# Reading an antibody interface on a ferredoxin-like domain

The target is a (2Fe-2S) ferredoxin domain-containing protein from Myxococcota, and the sequence may be one domain of it. The binder is an antibody Fv, with one heavy and one light variable domain.

Target sequence: MAAMTERKRFQILVCDGPSCGITHESETLVEHIEGRLDKEAALQGRAECAALTCFGRCDEGPNLMIRELAPGEDGSTEPDFDLLYGVRGLYLGVDQAKVDRVLDSHVAKDEAVEAWVESYE

Starting design: VH: QVQLQQSGPELVKPGVSVKISCKASGYDFTRHSIYWVKQRPGQGLEWIGWIRPNTGSTKYNEKFKGKATLTADTSSSTASMQLSSLTSEDSAVYFCARRGFHALDYWGQGTSVTVSS VL: DIVLTQSPASLAVSLGQRATISCRASESLSYKTNSFVNWYQQKPGQPPKLLIYRASKLESGIPARFSGSGSRTDFTLTINPVEADDVATYYCQQNYMGPRTFGSGTKLEIK

Structure prediction before any mutation:
């Protein structure tokens, strides 16, 4: 049983389209996220950040998506956009404090931040 | 089943304010931004702004700052837009629309505002 | 602000024929393999109705005779075959950069 306690792995997608590049907020958020992933035991091995996905939501940004990676899936590359539609992991208008809460809950504990996460059917 | 029901037509004089309501049903109101769009007779569509009901955050098209004020009441699932200091340029049909993942996927029926002197 | 210029402004097409509506953007609306252009149909007295998102994806419940194509600055809505129910004004819309903007509109009529 202990060997079968595989923790979920996540991809963290940060919108970096031209609108987000204008603001510089996405680059700052990516740097912050990567710093925490590299340094904190609760987050190590739990997620990979890919900072190159545009969601078409930049007017509501900065935006962040947490999605579960399949076993062996490379989380450093942008996924097929159509995989994102049904994923319950989109967070809009994030700042550093919101990002931290999402990392602490959704990534570290596998618990979406229910009050903020977008839900699509 | 998703429905946005807007308040009725307004006929008002210049200089007053009007408040248009947009009541949502059939989905979790707190999970989608509400966009507001203006359409003048024979003209195209103009984005006014959006509100995120769960936080109260708003963003306005610069053209409408000072003209439009967006609010949302999560207990009644109602978004509202107040238009202030009305002039004839404000005569239009105003829509609320839900922001889905891809686009504005459900729209209210529209509220006609007529400003006459 | 990104300007979307539609052509033609109006179009008359016989039932059963193809209608083609163009939308040209003042700046590219594409990022990698995705283009952030939507198409809406608006019948008189009604709100707009979403037809196409991300340039070419058909919204649920929309007939397959509607299709979208294009990339970068040039986008097309195609209706084939045109039916009587398609009499409306069609708008492109971008959700890529800056204030959300709409095209000038193309009115479709039946000959």
């Amino acid at each position: 049983m202990a060997a079968m306690t595989e923790r979920k792995r996540f991809q963290i997608l940060v919108c970096d389209g031209p609108s987000c590049g204008i603001t510089h907020e996405s680059e700052t958020l990516v740097e912050h996220i990567e710093g925490r992933l590299d340094k904190e035991a609760a987050l190590q091995g739990r997620a990979e950040c890919a900072a190159l996905t545009c969601f078409g939501r930049c007017d509501e940004g900065p935006n962040l998506m947490i999605r579960e990676l399949a076993p062996g899936e490379d989380g450093s590359t942008e996924p097929d956009f159509d995989l994102l539609y049904g994923v319950r992991g989109l967070y809009l208008g994030v700042d550093q404090a919101k990002v931290d809460r999402v990392l602490d809950s959704h990534v570290a504990k596998d618990e979406a931040v229910e009050a903020w996460v977008e839900s699509y059917e | 089943q998703v429905q946005l029901q807007q308040s009725g037509p307004e006929l008002v004089k210049p200089g007053v304010s009007v408040k248009i309501s947009c009541k949502a049903s059939g989905y979790d109101f707190t999970r989608h931004s509400i966009y507001w769009v203006k359409q003048r007779p024979g003209q195209g569509l103009e984005w006014i702004g959006w509100i995120r009901p769960n936080t109260g955050s708003t963003k306005y098209n610069e053209k409408f700052k000072g003209k439009a004020t967006l609010t949302a009441d999560t207990s009644s699932s109602t978004a509202s837009m107040q238009l202030s200091s009305l002039t004839s340029e404000d005569s239009a049909v105003y829509f609320c629309a839900r922001r889905g993942f891809h686009a504005l996927d459900y729209w209210g029926q529209g509220t006609s505002v007529t400003v006459s002197s | 602000d990104i300007v979307l210029t539609q052509s033609p402004a109006s179009l008359a097409v016989s039932l059963g024929q193809r209608a083609t509506i163009s939308c040209r953007a003042s700046e590219s609306l594409s990022y990698k393999t995705n283009s952030f252009v939507n198409w809406y149909q608006q019948k008189p007295g009604q709100p707009p109705k979403l037809l196409i998102y991300r340039a070419s994806k058909l919204e649920s419940g929309i007939p397959a005779r509607f299709s979208g194509s294009g990339s970068r600055t040039d986008f097309t809505l195609t209706i084939n075959p045109v039916e009587a129910d398609d009499v409306a004004t069609y708008y492109c819309q971008q959700n890529y950069m800056g204030p959300r903007t709409f095209g000038s509109g193309t009115k479709l009529e039946i000959k």

Numbering runs sequentially along each chain. Every structure and outcome below was computed from predicted models and judged at the binding interface; nothing was measured in a lab.

## The site and the starting interface

The target offers three kinds of surface. An oily patch is built from M65, F81, L84, Y85, L90 and Y120, and heavy F101 reached into it. Acidic residues surround it: D59 and E60 faced heavy S33, Y35, W50 and R52, while E78 and D82 faced light K32, R54 and K57. Between them runs a loop, C54 to R57, whose backbone bonded with heavy R99 and light N95. Light Y96 packed nearby, on P18 and C54.

## The heavy chain beside E60

The first design carried heavy S33D + T55R. S33 hydrogen-bonded to target E60, and T55 made only slight contact with K98. Against the starting design, the pair is expected to hurt binding badly. Neither new side chain was placed reliably. Both mutations set like charge near like, an acid by E60 and a base by K98, which may be the problem.

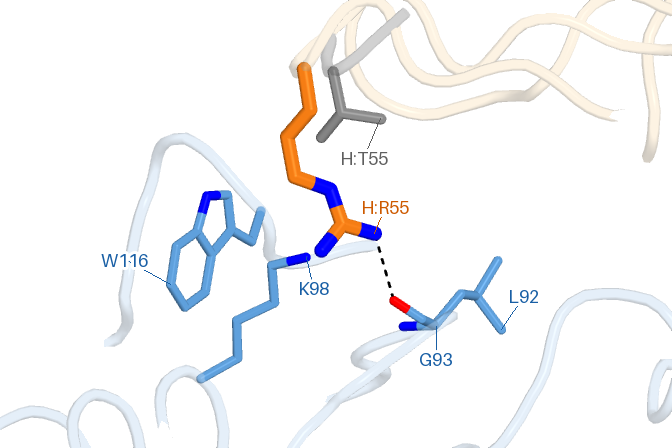
Close-up of heavy T55R near target L92, G93, K98 and W116, with the old side chain in gray, the new one in orange and the target's residues in blue. Each close-up shows one of several predicted models, with close polar atoms joined by dashes; the text goes by what most predictions agree on, which may be fewer bonds.

The next design, also built on the starting one, combined heavy R52F with light R54Y. Heavy R52 formed a salt bridge with E60 and packed on L92; light R54 paired with D82 and packed on F81. This design is predicted to impair binding, with no dependable placement for either new ring. Both mutations removed a positive charge that faced an acid, a likely cost.

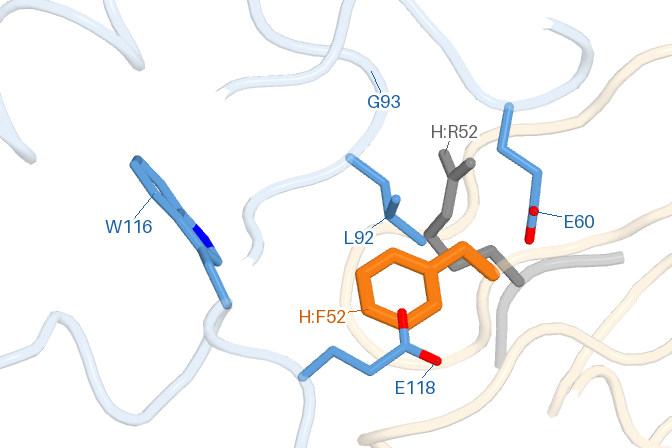
Close-up of heavy R52F near target E60, L92, G93, W116 and E118.

## The H3 loop and the oily patch

Heavy F101K came with light G98L. F101 packed on all six residues of the oily patch, while G98 only grazed S19. Compared with the starting design, still the best so far, the pair is expected to hurt binding severely. The model gave no trustworthy position for K101 or L98. A charged lysine probably suits a greasy pocket poorly, though L98 may share the blame.

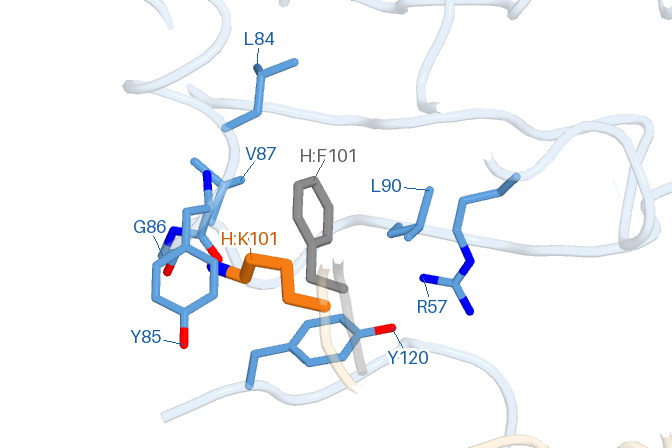
Heavy F101K laid onto the earlier design's pose, near target R57, L84, Y85, G86, V87, L90 and Y120.

Heavy R99Y + F101Y changed the same loop at two points. R99 hydrogen-bonded to the backbone of G56 and packed on R57, despite their like charges; F101 filled the oily patch. The design is predicted to impair binding greatly, and neither tyrosine was placed with confidence. At 101, the added hydroxyl may be unwelcome among oily neighbors, but the two effects cannot be separated.

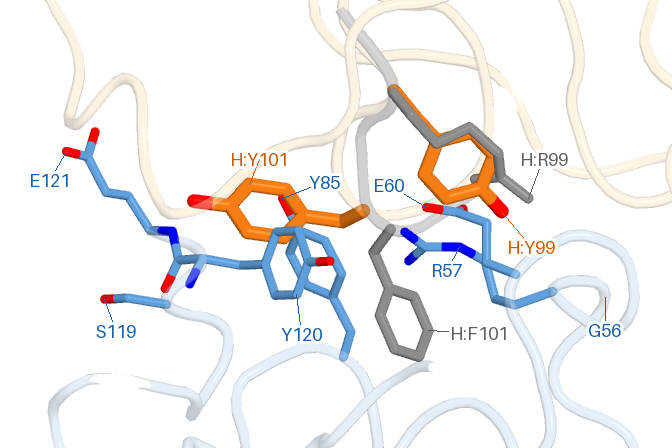
Heavy R99Y and F101Y laid onto the earlier design's pose, near target G56, R57, E60, Y85, S119, Y120 and E121.

## The light chain over the C54 to R57 loop

Light N95T + Y96W altered neighbors in CDR-L3. N95 hydrogen-bonded to the backbone of G56, and Y96 packed on P18 and C54. The pair is expected to hurt binding relative to the starting design. T95 made little contact with G56, while W96 kept C54 but traded P18 for S19. The backbone hydrogen bond from heavy G100 to R57 also disappeared. Losing two hydrogen bonds on this loop may explain the result.

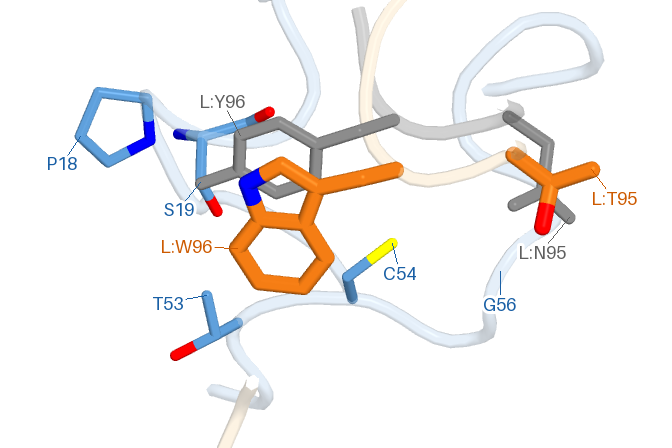
Close-up of light N95T and Y96W near target P18, S19, T53, C54 and G56.

Another design joined heavy N54D to light N95R. N54 hydrogen-bonded to the backbone of A115, and N95 again held G56. Binding is predicted to be far weaker than in the starting design, and neither replacement had a reliable position. One possible reason is charge: R95 would lie near R57, and D54 near E114.

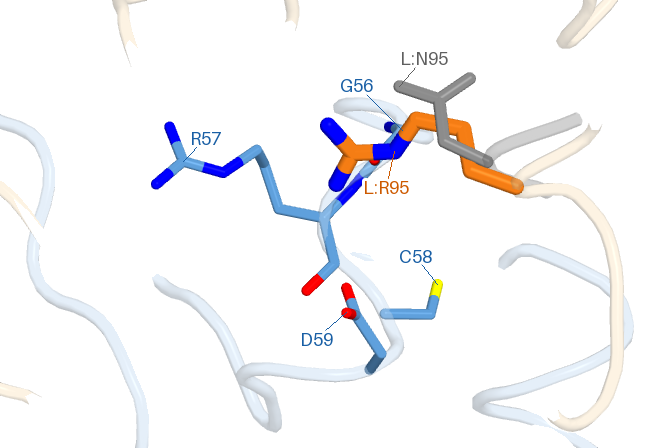
Light N95R laid onto the earlier design's pose, near target G56, R57, C58 and D59.

## The neighborhood of Y85

Heavy H102V + light Y53E came next. H102 packed on target Y85; Y53, a framework residue beside CDR-L2, had no lasting contact. The pair is predicted to improve binding over the starting design, so it became the best design so far. V102 packed on F81, and E53 both hydrogen-bonded to Y85 and packed on it. Heavy R99 gained a salt bridge with D59, while light K57 lost its own with D82. A new polar partner for Y85 is a plausible benefit, but the gain belongs to the pair.

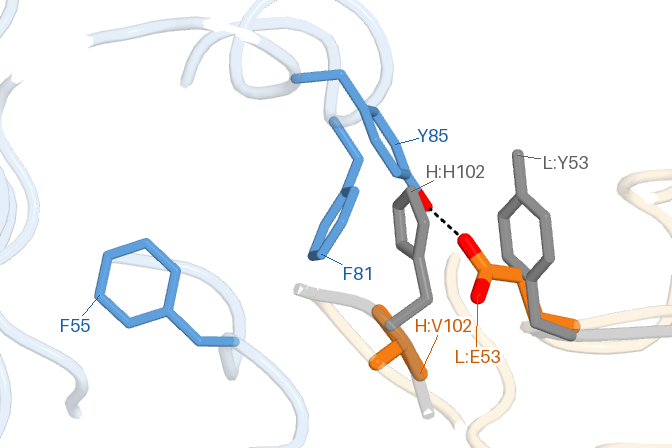
Close-up of heavy H102V and light Y53E near target F55, F81 and Y85.

From that design, light E53Y + G98A restored the tyrosine and changed a glycine with no steady contact. The result is expected to hurt binding strongly. Y53 only skimmed F81 and Y85, and A98 barely met D59. Heavy Y35 lost its hydrogen bond to D59, and R99 its salt bridge there, although new charge pairs formed at E114 and D16. Losing the E53 hydrogen bond to Y85 probably mattered.

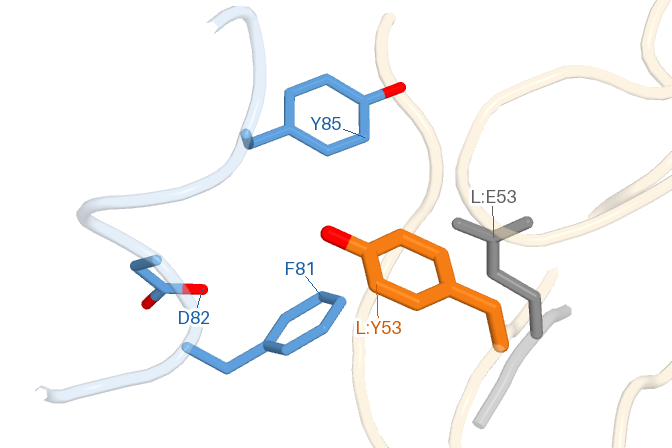
Close-up of light E53Y near target F81, D82 and Y85.

Light E53Y also appeared with light N95S, again on the best design so far, which kept E53 and N95. E53 held Y85, and N95 bonded to the backbone of G56. This pair too is predicted to impair binding greatly, without a confident placement for either side chain. Both mutations gave up a side chain that had been hydrogen-bonding to the target, which may account for the drop.

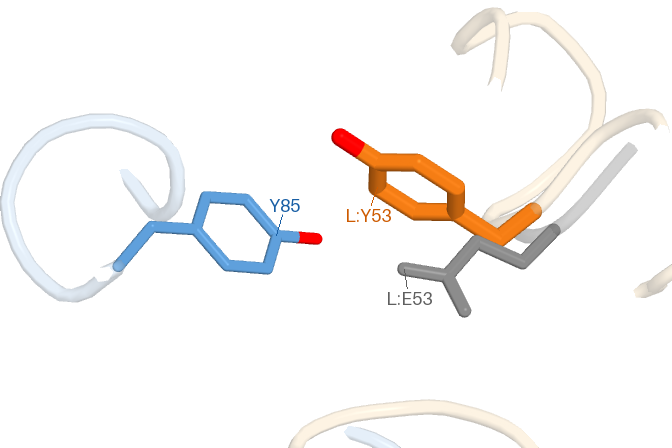
Close-up of light E53Y near target Y85.

## The charged rim around R57

Heavy R52G + R99I removed two arginines. R52 paired with E60 and packed on L92. R99 bonded to the backbone of G56, packed on R57 and formed salt bridges with D59 and E60. Set against the best design so far, this one is expected to hurt binding. G52 had no steady contact, while I99 kept only its packing on R57. The lost pairing with the acids is a likely reason, but the shares of the two mutations are unknown.

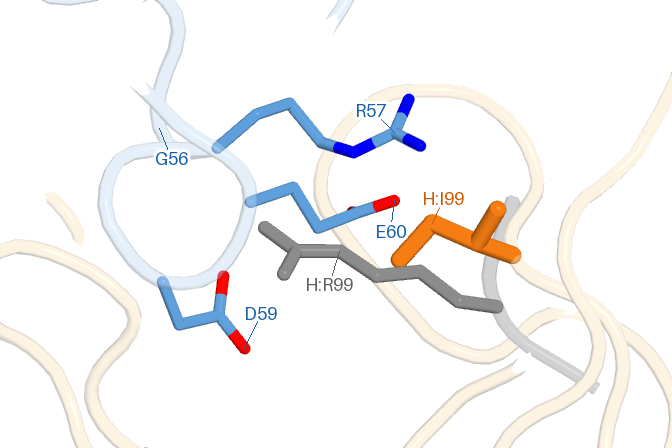
Close-up of heavy R99I near target G56, R57, D59 and E60.

Heavy F101R + light F36W changed two aromatic positions. F101 filled the oily patch and made a backbone hydrogen bond to R57; F36 packed on C54, F55, G56 and F81. The pair is predicted to impair binding. W36 kept all four contacts, whereas R101 touched only Y85, Y120 and E121. Heavy V102 also lost F81. A charged side chain probably fills this greasy patch less well than phenylalanine.

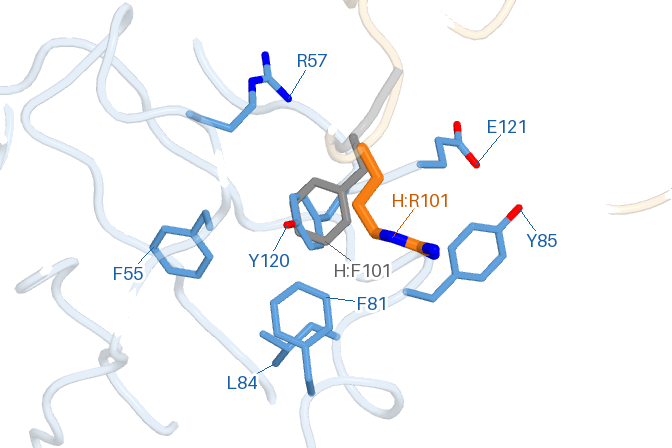
Close-up of heavy F101R near target F55, R57, F81, L84, Y85, Y120 and E121.

Heavy R99S + light N95S shortened two side chains that both hydrogen-bonded to the backbone of G56; R99 also paired with D59 and E60. The design is expected to help binding, and it replaced the best design so far. S99 made only faint contact with R57, E60 and Y120, and S95 with G56 and R57. Light R100 gained a salt bridge with E60 but lost its packing on D59. The contacts do not explain the improvement, since more were lost than gained.

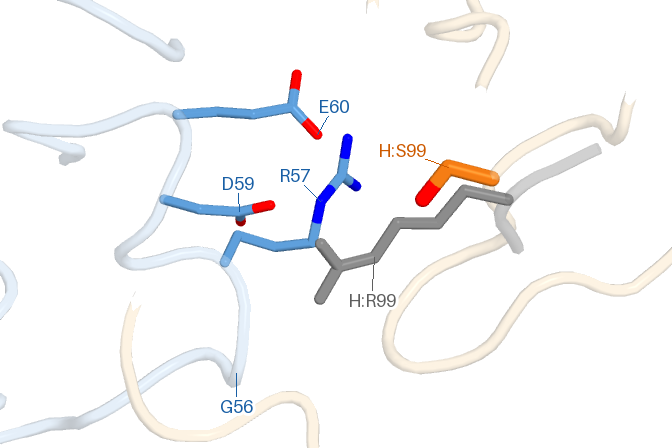
Close-up of heavy R99S near target G56, R57, D59 and E60.

Heavy S99N + G100D followed from there. S99 made faint contact, and G100 gave a backbone hydrogen bond to R57. The pair is predicted to impair binding severely. N99 still made only weak contact with R57 and E60, while D100 came close to E121, a like charge. The bond to R57 was gone, as were those from heavy R31 to the backbones of E114 and V117. Repulsion between D100 and E121 is a reasonable suspect.

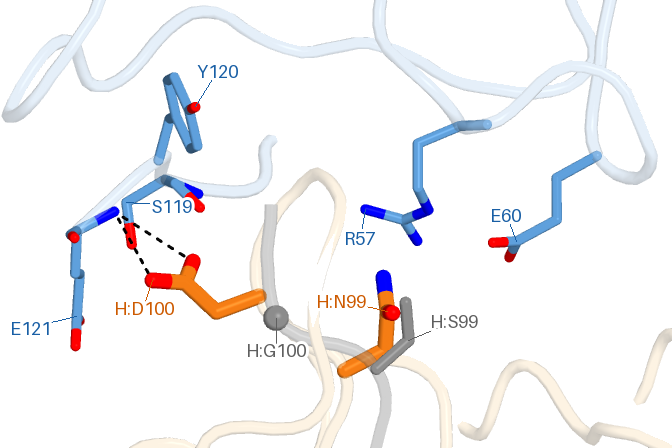
Close-up of heavy S99N and G100D near target R57, E60, S119, Y120 and E121.

## The edge at E114 and the loop at G56

Heavy R31K + light S95N spanned two ends of the site. R31 hydrogen-bonded to the backbones of E114 and V117 but lay near R88, a like charge; S95 barely reached G56. The pair is expected to help binding, and it became the best design so far. K31 kept both backbone bonds, and N95 regained its hydrogen bond to G56 while packing on it. Light R100 lost its salt bridge with E60. The restored G56 bond may contribute, but K31 could matter as much.

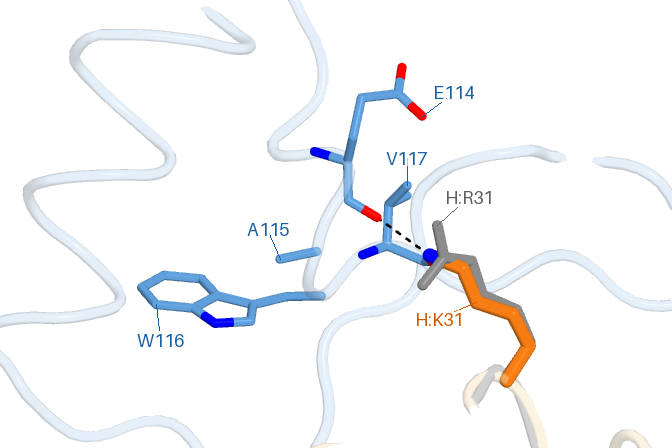
Close-up of heavy R31K near target E114, A115, W116 and V117.

That last design is the best overall. It differs from the start by heavy R31K, R99S and H102V and light Y53E, and its binding is predicted to be much better.

Best design: VH: QVQLQQSGPELVKPGVSVKISCKASGYDFTKHSIYWVKQRPGQGLEWIGWIRPNTGSTKYNEKFKGKATLTADTSSSTASMQLSSLTSEDSAVYFCARSGFVALDYWGQGTSVTVSS VL: DIVLTQSPASLAVSLGQRATISCRASESLSYKTNSFVNWYQQKPGQPPKLLIERASKLESGIPARFSGSGSRTDFTLTINPVEADDVATYYCQQNYMGPRTFGSGTKLEIK

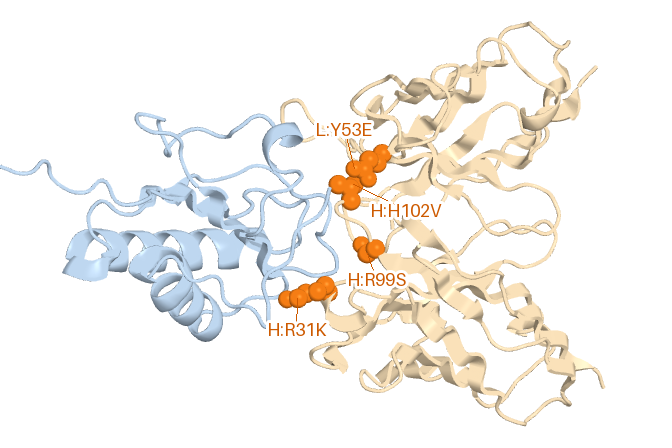
The whole complex, with the target in pale blue, the binder in pale orange and the side chains that differ from the start as orange spheres.

## What this target wants from a binder

The predictions favor a large, oily aromatic at heavy 101, set into the patch from M65 to Y120. Lysine, arginine and tyrosine there all came out worse, though each had a partner mutation.

Around the patch, they favor positive charge facing acids: heavy R52 toward E60 and light R54 toward D82. Both designs that lost R52 fared worse. Extra acids did poorly beside E60, at heavy 33, and near E121, at heavy 100, where glycine can also bond to R57 through its backbone.

Light E53 has the most consistent support. Gaining it accompanied an improvement, and both designs that lost it fell sharply; its apparent role is to hold Y85.

Asparagine at light 95 suits the backbone of G56, with some doubt, because serine appeared in one design that improved and one that worsened. Threonine and arginine fared worse there. At heavy 99, serine is favored over the arginine, tyrosine, isoleucine and asparagine seen there, but always in company, and its contacts do not say why. At heavy 31, lysine keeps the backbone bonds that arginine made.

The changes to avoid, on these predictions, are charge in the oily patch, acids beside acids, and the loss of arginines that pair with them.